Editing a nanobody against a Flammeovirga STAS/SEC14 protein

The target is a STAS/SEC14 domain-containing protein from Flammeovirga, possibly one domain of it: MEYELVYQSEYITNFWNAPNKILRTIWTTPISMPEEVYRQEVLSHLDITQKYAPQGMLVDSKNAYYNVMPETQDWINQKFVGVVADIGLTKVAWIVSEDFFAQISFDQFIDDAKDQQALKIQYFTNNEEAIEWLLK

The starting nanobody, numbered sequentially along its chain, is: QVQLQESGGGLVQAGGSLRLSCAASGSTSSINVMGWYRQAPGKEREQVAGIRSDGRTKYADSVKGRFTISRDNDTVYLQMNSLKPEDTAVYYCAALLKPSLFSPNQPFYWGQGTQVTVSS

Co-folded model of the target and the binder:
């Protein structure tokens, strides 16, 4: 699978696969960083997401250690809801750590979203499995 | 912000029991999983037990059948029975926030740790 680098900062890297309309996003954030810098990275990610209008997203969060406060999570969700409504996104694959706390947390998120027919969400610890799922 | 305060650590003879507590304060409504990690000297921090907000639990194989995690509101307990010298470690309370579709971070809040020492 061929990827084009379309955005890179110290904290986020975005790759684009045009044939399958997959946006691959890699987050690398330290435990401590300025909140304003983090929000700016989110806005850059939103701009790339809207520009490329992916059908599928592969989000790698294995090294995303910044503690995102609940208020910031709400802010991000509000921004992305608008963008998601404007594009043809159908699947989000999430790369998470093998930590079972993270996995049981994502299990609940997936269960709560099961009745959503328009967008499918799944987590993986392995990039190859995630890509196979996105391509189905 | 979330703050975690552990208590209940100490020295105990092998075969004994201890009960750890962790009280969460602050913006606790977004906590999805609370639980315990431990770190022995010279070893990596390892998962011990976790409890999800709906009551689902998970345990490391090394403590299954001996340790029980439970929750009462924003306080999580770890009942540790049949303690072994191998259980000697600093025990850290941890809290994981609810995941969000577009904020992929797995933000952990950590307590300061409480020492558990099991003498043979």
């Amino acid at each position: 699978m061929e990827y084009e680098l379309v955005y890179q900062s110290e904290y986020i890297t975005n790759f684009w696969n045009a044939p399958n309309k997959i946006l691959r996003t890699i987050w690398t954030t330290p435990i401590s960083m300025p909140e304003e810098v983090y929000r700016q990275e989110v806005l850059s990610h939103l701009d790339i997401t809207q520009k490329y209008a992916p059908q599928g997203m592969l989000v790698d969060s294995k090294n995303a250690y910044y503690n995102v406060m609940p208020e910031t999570q709400d802010w991000i969700n509000q921004k992305f809801v608008g963008v998601v409504a404007d594009i043809g996104l159908t699947k989000v694959a999430w790369i998470v750590s093998e930590d079972f706390f993270a996995q049981i947390s994502f299990d609940q998120f997936i269960d709560d979203a099961k009745d959503q027919q328009a967008l499918k969400i799944q987590y993986f610890t392995n990039n190859e499995e995630a890509i196979e799922w996105l391509l189905k | 912000q979330v703050q975690l305060q552990e208590s209940g650590g100490g020295l105990v003879q092998a075969g004994g029991s201890l009960r750890l507590s962790c009280a969460a304060s602050g913006s606790t409504s977004s906590i999805n999983v609370m639980g315990w990690y431990r770190q022995a000297p010279g070893k990596e921090r390892e998962q011990v037990a976790g409890i999800r907000s709906d009551g689902r639990t998970k345990y490391a194989d090394s403590v299954k059948g001996r340790f029980t995690i439970s929750r009462d509101n924003d306080t999580v307990y770890l009942q540790m029975n049949s303690l072994k010298p191998e259980d000697t470690a600093v025990y850290y309370c941890a809290a994981l926030l609810k995941p969000s579709l577009f904020s992929p971070n797995q933000p952990f809040y950590w307590g300061q740790g409480t020492q558990v020492t099991v003498s043979s």

All structures and binding outcomes here are computed, not measured.

The first step pairs Pro107Gly with Phe108Tyr, both in the binder's CDR3 loop, and is expected to strengthen the complex. Pro107 rests against the target's Asn67, which the glycine only grazes. Tyr108 keeps the phenylalanine's contact with the target's Phe101 and trades a backbone hydrogen bond to Asn67 for a hydrogen bond to Asp99, an acid well suited to its hydroxyl. Both edits are carried forward.

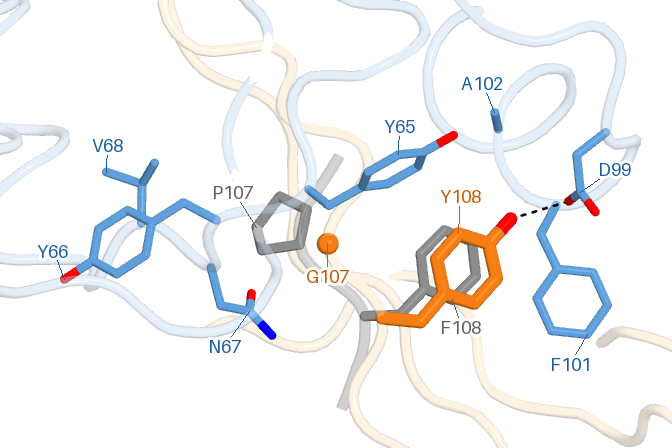
Phe108Tyr and Pro107Gly near the target's Asn67, Asp99 and Phe101, with old side chains in gray, new ones in orange and target residues in blue. The close-ups each come from a single predicted structure, whose polar contacts are dashed; the text follows the consensus of the predictions, so the two can differ.

Following Tyr108Phe, the binder is predicted to hold the target about as tightly as the best design so far. The ring still lies against the target's Phe101, but the bond to Asp99 goes with the hydroxyl. That bond therefore seems to matter little, which points to Gly107 as the likelier source of the first gain. Tyr108 stays.

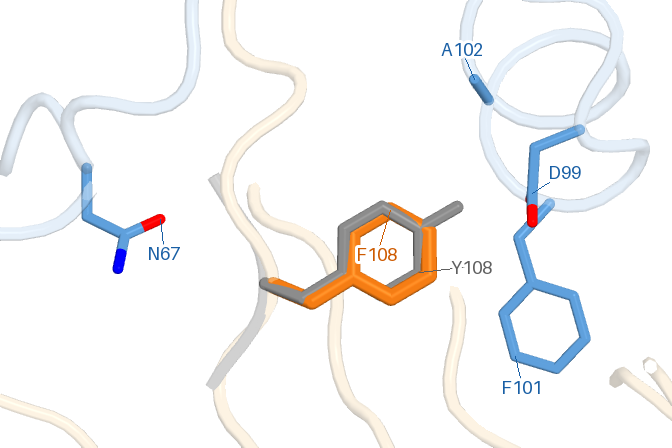
Tyr108Phe beside the target's Asp99 and Phe101.

When Gly50Trp and Lys58Arg are applied in CDR2, predicted binding weakens sharply. The binder's Gly50 sits at the edge of the target's Phe100 and Phe101, and Lys58 lies along Phe100 and Ile104. The variant has no reliable placement, so its contacts cannot be read. Tryptophan may be too large for a space held by glycine, but either edit could be responsible, and neither is kept.

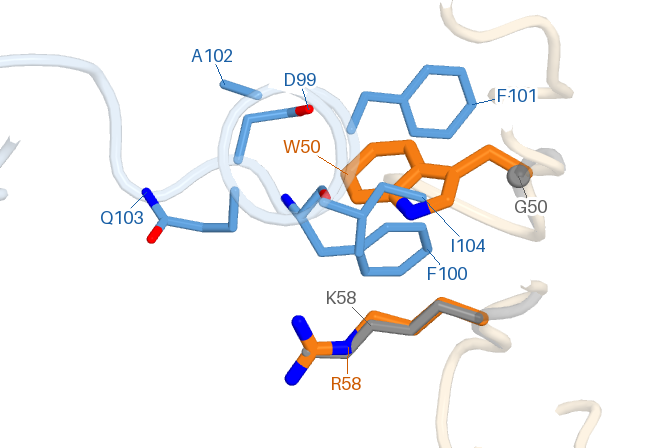
Gly50Trp and Lys58Arg, laid onto the earlier design's pose, near the target's Phe100, Phe101 and Ile104.

Pro99Ala in CDR3 produces modelled binding roughly equal to that of the best design so far. The proline sits against Ser105, Phe106 and Phe109 on a target helix, while the alanine touches Trp94 on a strand. Either small nonpolar residue apparently finds a partner in this aromatic region. Pro99 remains.

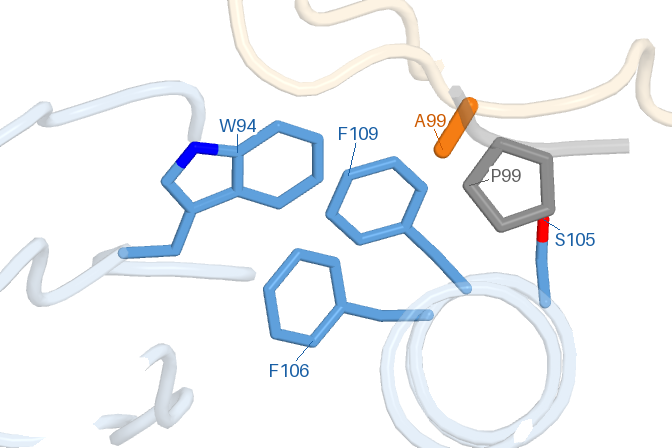
Pro99Ala among the target's Trp94, Ser105, Phe106 and Phe109.

The next step, Asn32Ser in CDR1 with Pro104Val in CDR3, is a predicted improvement. Ser32 preserves the hydrogen bond to the target's Ser105, and Val104 meets the same Trp94 and Phe106 as the proline. The new contacts lie elsewhere: the binder's Leu97 reaches the target's Met69, and its Phe102 reaches Asn77 and Leu119. Removing proline's backbone constraint may let the loop settle, though the two edits cannot be separated. Both are carried forward.

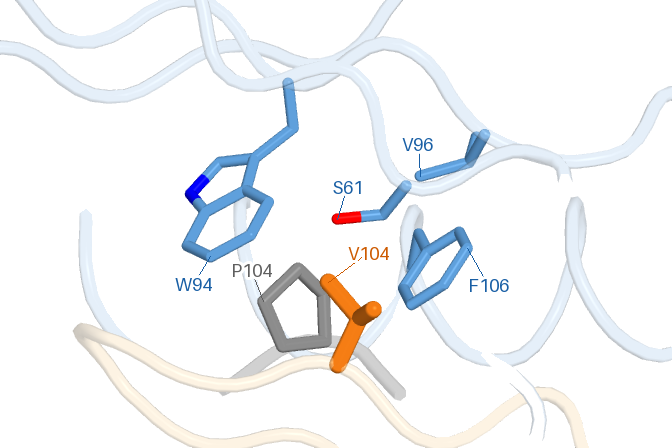
Pro104Val beside the target's Trp94 and Phe106.

Ser103Ala, in CDR3, is expected to leave the complex about as strong as before. The serine touches the target's Val68 and hydrogen bonds to Gln73, whereas alanine only skims them. As with Tyr108, a hydroxyl that makes a bond appears dispensable, perhaps because water is a comparable partner. Ser103 is retained.

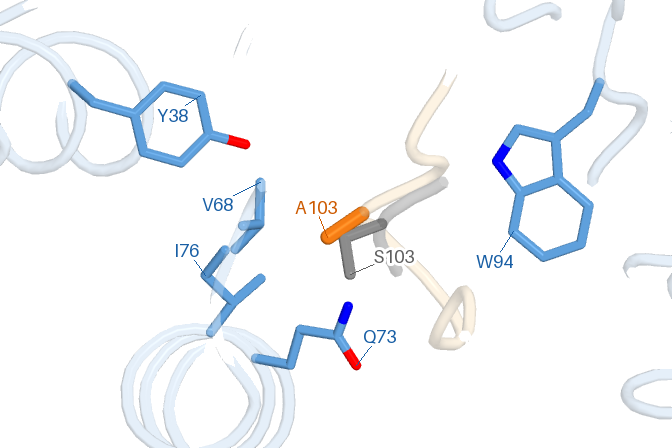
Ser103Ala near the target's Val68, Gln73 and Ile76.

Following Gly50Tyr in CDR2 and Leu97Trp in CDR3, the binder is predicted to hold the target far less tightly. Tyr50 presses against the target's Phe100, Phe101 and Ile104. Trp97 spreads over Val68, Met69, Pro70 and Gln73, where leucine touches Asn67 and Met69. Meanwhile, the binder's Arg52 loses its hydrogen bond to the Ile104 backbone, and Lys98 loses its bond to Gln73. The added bulk may wedge neighboring residues away, and both edits are dropped.

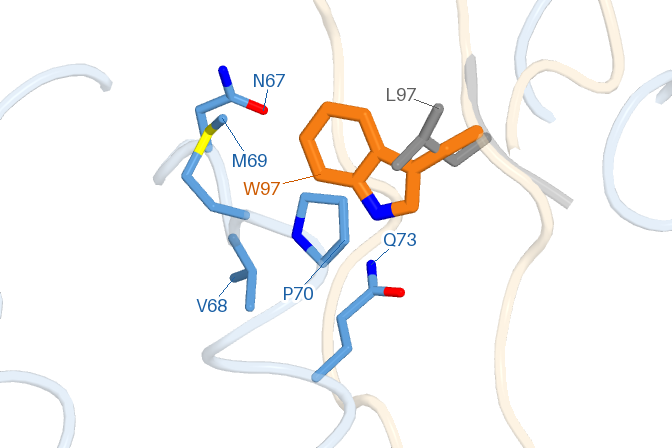
Leu97Trp near the target's Val68, Met69, Pro70 and Gln73, with the old binder laid onto the new pose.

When Gly107Leu and Tyr108Trp are applied, the modelled interaction weakens. The backbone of the binder's Gly107 by now hydrogen bonds to the target's Asn67, and leucine replaces that bond with simple contact. Trp108 still covers Asp99 and Phe101 but no longer bonds to the acid. Since Phe108 manages without that bond, crowding or the loss of glycine is the likelier cause. Neither edit stays.

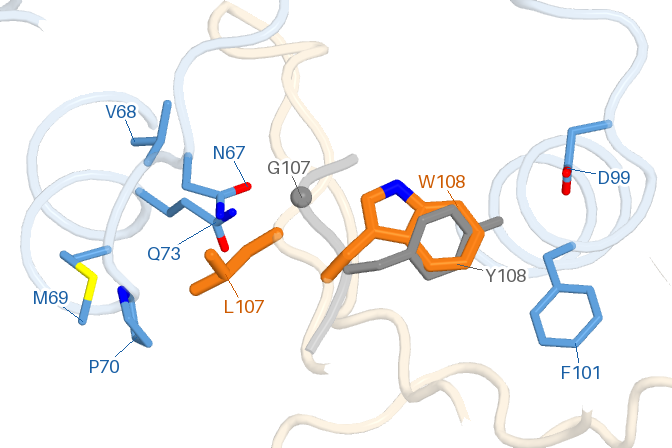
Tyr108Trp and Gly107Leu near the target's Asn67, Asp99 and Phe101, with the old binder laid onto the new pose.

Ser32Asn and Val33Ser in CDR1 produce much looser predicted binding than the best design so far. Val33 nestles against the target's Phe101, Ile104 and Ser105, while Ser33 bonds to Gln103 instead. The whole binder shifts, position 32 loses its bond to Ser105, and framework residues Tyr37 and Gln47 leave the target's Phe101 and Phe100. Earlier designs accommodate Asn32, so suspicion falls on making position 33 polar. Both edits are discarded.

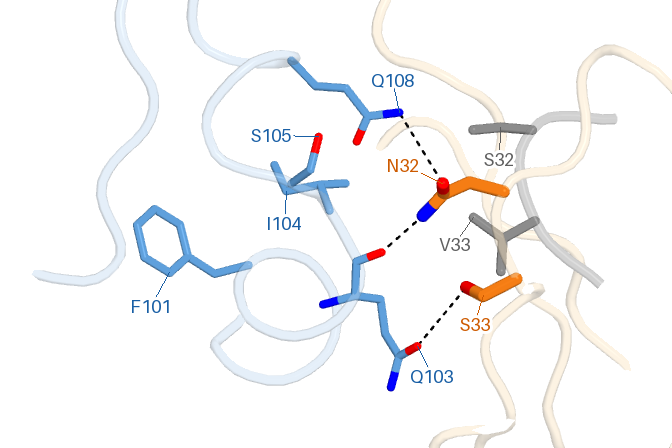
Val33Ser and Ser32Asn near the target's Phe101, Gln103, Ile104 and Ser105.

In terms of predicted binding, Ser100Ala with Gln106Leu in CDR3 is a setback. Ala100 touches the target's Gln73 just as serine does. The binder's Gln106, however, hydrogen bonds to the backbone of the target's Ser61, Ala64 and Ser97, and leucine has no polar group to do so. Losing this network is the more plausible explanation, though it is not tested alone. The pair is set aside.

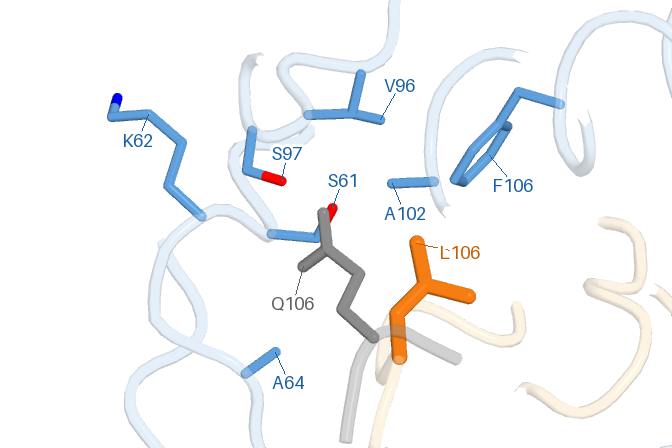
Gln106Leu among the target's Ser61, Ala64, Ser97 and Phe106.

Val33Tyr in CDR1, together with Tyr108Ile in CDR3, is expected to weaken the complex greatly. Both original residues touch the target's Phe101, and the edits enlarge one while removing the other's ring. That may spoil the fit around Phe101, but the variant settles into no dependable pose, so contacts cannot confirm it. Val33 and Tyr108 remain.

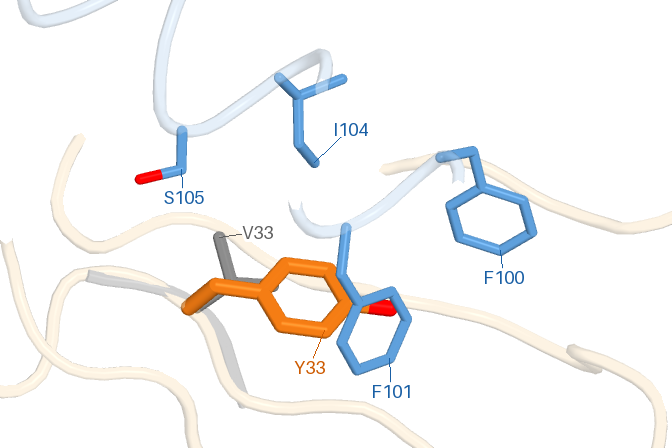
Val33Tyr, laid onto the earlier design's pose, near the target's Phe101, Ile104 and Ser105.

Following Asp54Tyr in CDR2 and Leu96Pro in CDR3, the binder should hold the target less tightly, as modelled. Position 54 hardly reaches the target's Gln108 with either side chain. Leu96 sits against the target's Phe101 and Ala102, while proline only brushes Phe101 and Ser105, and the binder's Val33 also loses Phe101. Thinner nonpolar cover over that ring probably contributes. Neither edit is adopted.

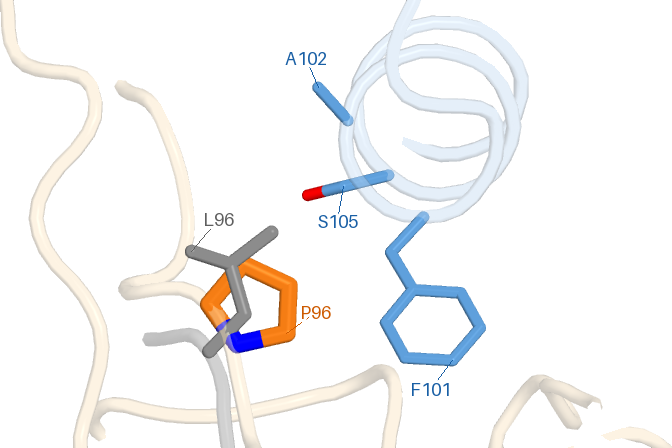
Leu96Pro near the target's Phe101, Ala102 and Ser105.

When Gly50Val and Leu96Val are applied, predicted binding falls steeply. The binder's Val96 makes no lasting contact with the target, and Val50 merely grazes Gln103. The binder's Ser32 and Arg52 also lose their bonds to the target's Ser105 and Ile104. The result fits a need for leucine's reach at 96, for empty space at 50, or both. The edits are dropped.

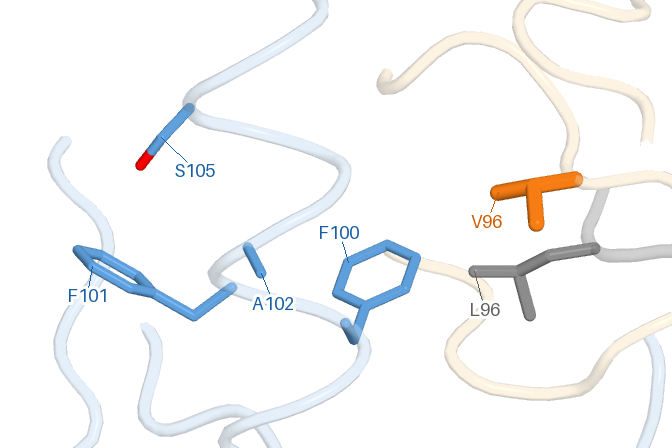
Leu96Val near the target's Phe101 and Ala102.

Lys58Tyr in CDR2 produces much tighter predicted binding than the best design so far. Its target partners are still Phe100 and Ile104, but a broad aromatic ring probably suits these nonpolar side chains better than a flexible, charged lysine. The binder's Ala94 now touches the target's Phe101, and Tyr108 bonds to that residue's backbone. The gain comes despite lost hydrogen bonds from the binder's Tyr37, Arg52 and Ser103. Tyr58 is carried forward.

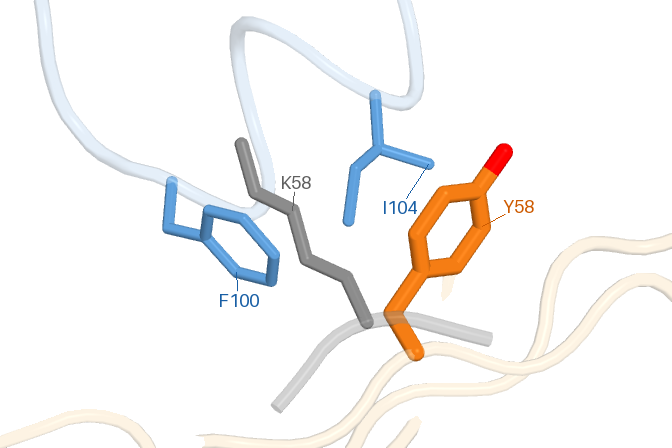
Lys58Tyr beside the target's Phe100 and Ile104.

Ser30Tyr in CDR1 with Tyr58Arg in CDR2 is, by prediction, a large step backward. Serine scarcely reaches the target's Pro70, whereas Tyr30 lies against it and bonds to Asp74. Arg58 still touches Phe100 and Ile104, but returns a positive charge to that nonpolar patch. This plausibly undoes the previous gain, although Tyr30 may share the blame. Neither edit is kept.

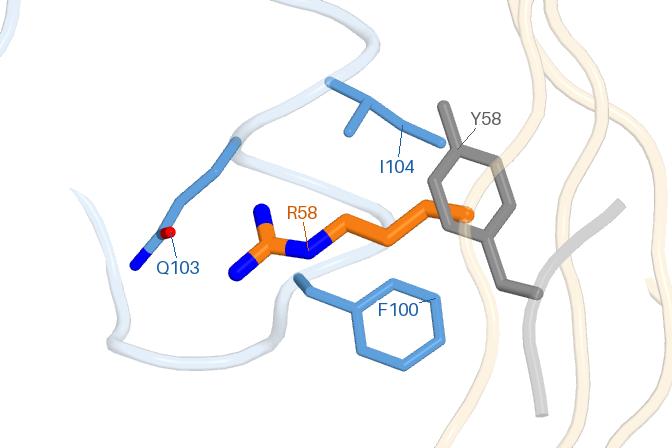
Tyr58Arg near the target's Phe100 and Ile104.

Ser100Arg and Asn105Gln, both in CDR3, are expected to weaken the complex substantially. Arg100 keeps contact with the target's Gln73 and adds a salt bridge to Asp74. The binder's Asn105 touches Asn67 and bonds to the backbone of Val68, while the longer glutamine only leans on Val68. The binder's Leu97 also leaves the target's Met69, and its Phe102 leaves Asn77. The salt bridge apparently cannot offset a disturbed loop, and both edits are discarded.

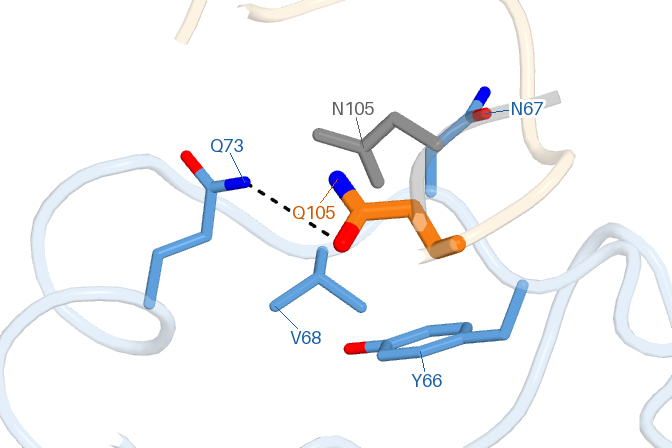
Asn105Gln near the target's Asn67, Val68 and Gln73.

Following Tyr109His in CDR3, the binder is predicted to hold the target far less tightly. Tyrosine both lies against the target's Asn67 and hydrogen bonds to it, while histidine keeps only the bond. The larger ring may help seat the loop, though the modest contact changes do not fully explain so large a drop. Tyr109 stays.

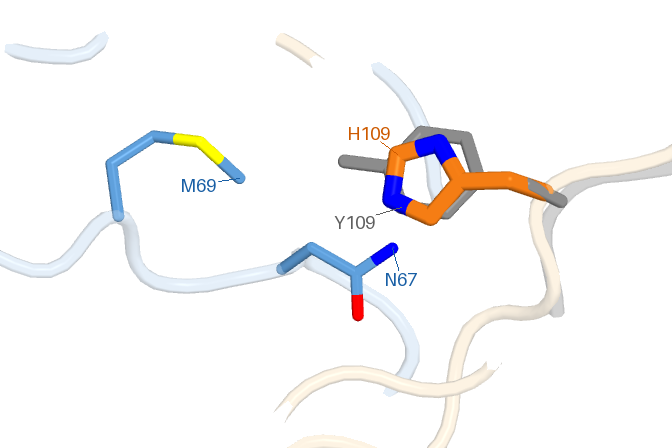
Tyr109His beside the target's Asn67 and Met69.

The best design overall carries Asn32Ser, Lys58Tyr, Pro104Val, Pro107Gly and Phe108Tyr. It has a confidently modelled interface and is predicted to bind far better than the start: QVQLQESGGGLVQAGGSLRLSCAASGSTSSISVMGWYRQAPGKEREQVAGIRSDGRTYYADSVKGRFTISRDNDTVYLQMNSLKPEDTAVYYCAALLKPSLFSVNQGYYWGQGTQVTVSS

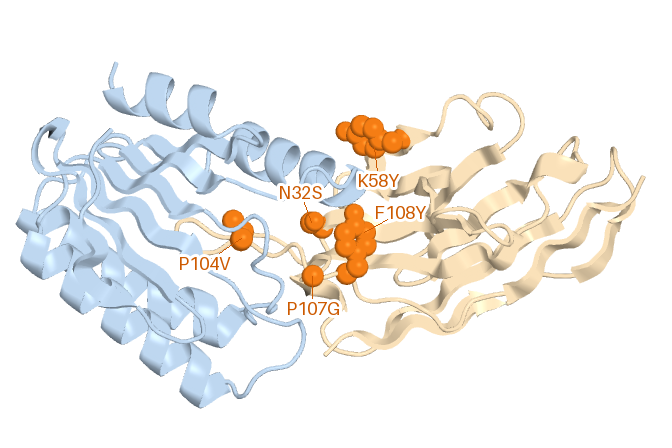
The final complex, with the target in pale blue, the binder in pale orange and side chains that differ from the start as orange spheres.

The predictions favor close nonpolar cover over the target's Phe100, Phe101 and Ile104. The clearest gain is tyrosine at binder position 58, supported by Val33, Leu96 and either tyrosine or phenylalanine at 108. Further into CDR3, the binder's Pro99 and Val104 meet the aromatic patch around the target's Trp94 and Phe106, with alanine also acceptable at 99, while Phe102 rests on Phe80 and Val84.

Along the target's loop from Ser61 to Met69, the predictions favor precisely sized polar partners: Asn105 and Gln106 for backbone hydrogen bonds, glycine at 107, and Tyr109 against Asn67. The hydroxyls at binder positions 103 and 108 appear optional.

The changes to avoid are histidine at 109 and, on the weaker evidence of paired edits, a side chain at 50, arginine at 58, shorter residues at 96, a polar or bulky residue at 33, and added bulk at 97 or 107. Extra hydrogen bonds and salt bridges do not rescue predicted binding when the surrounding fit is lost.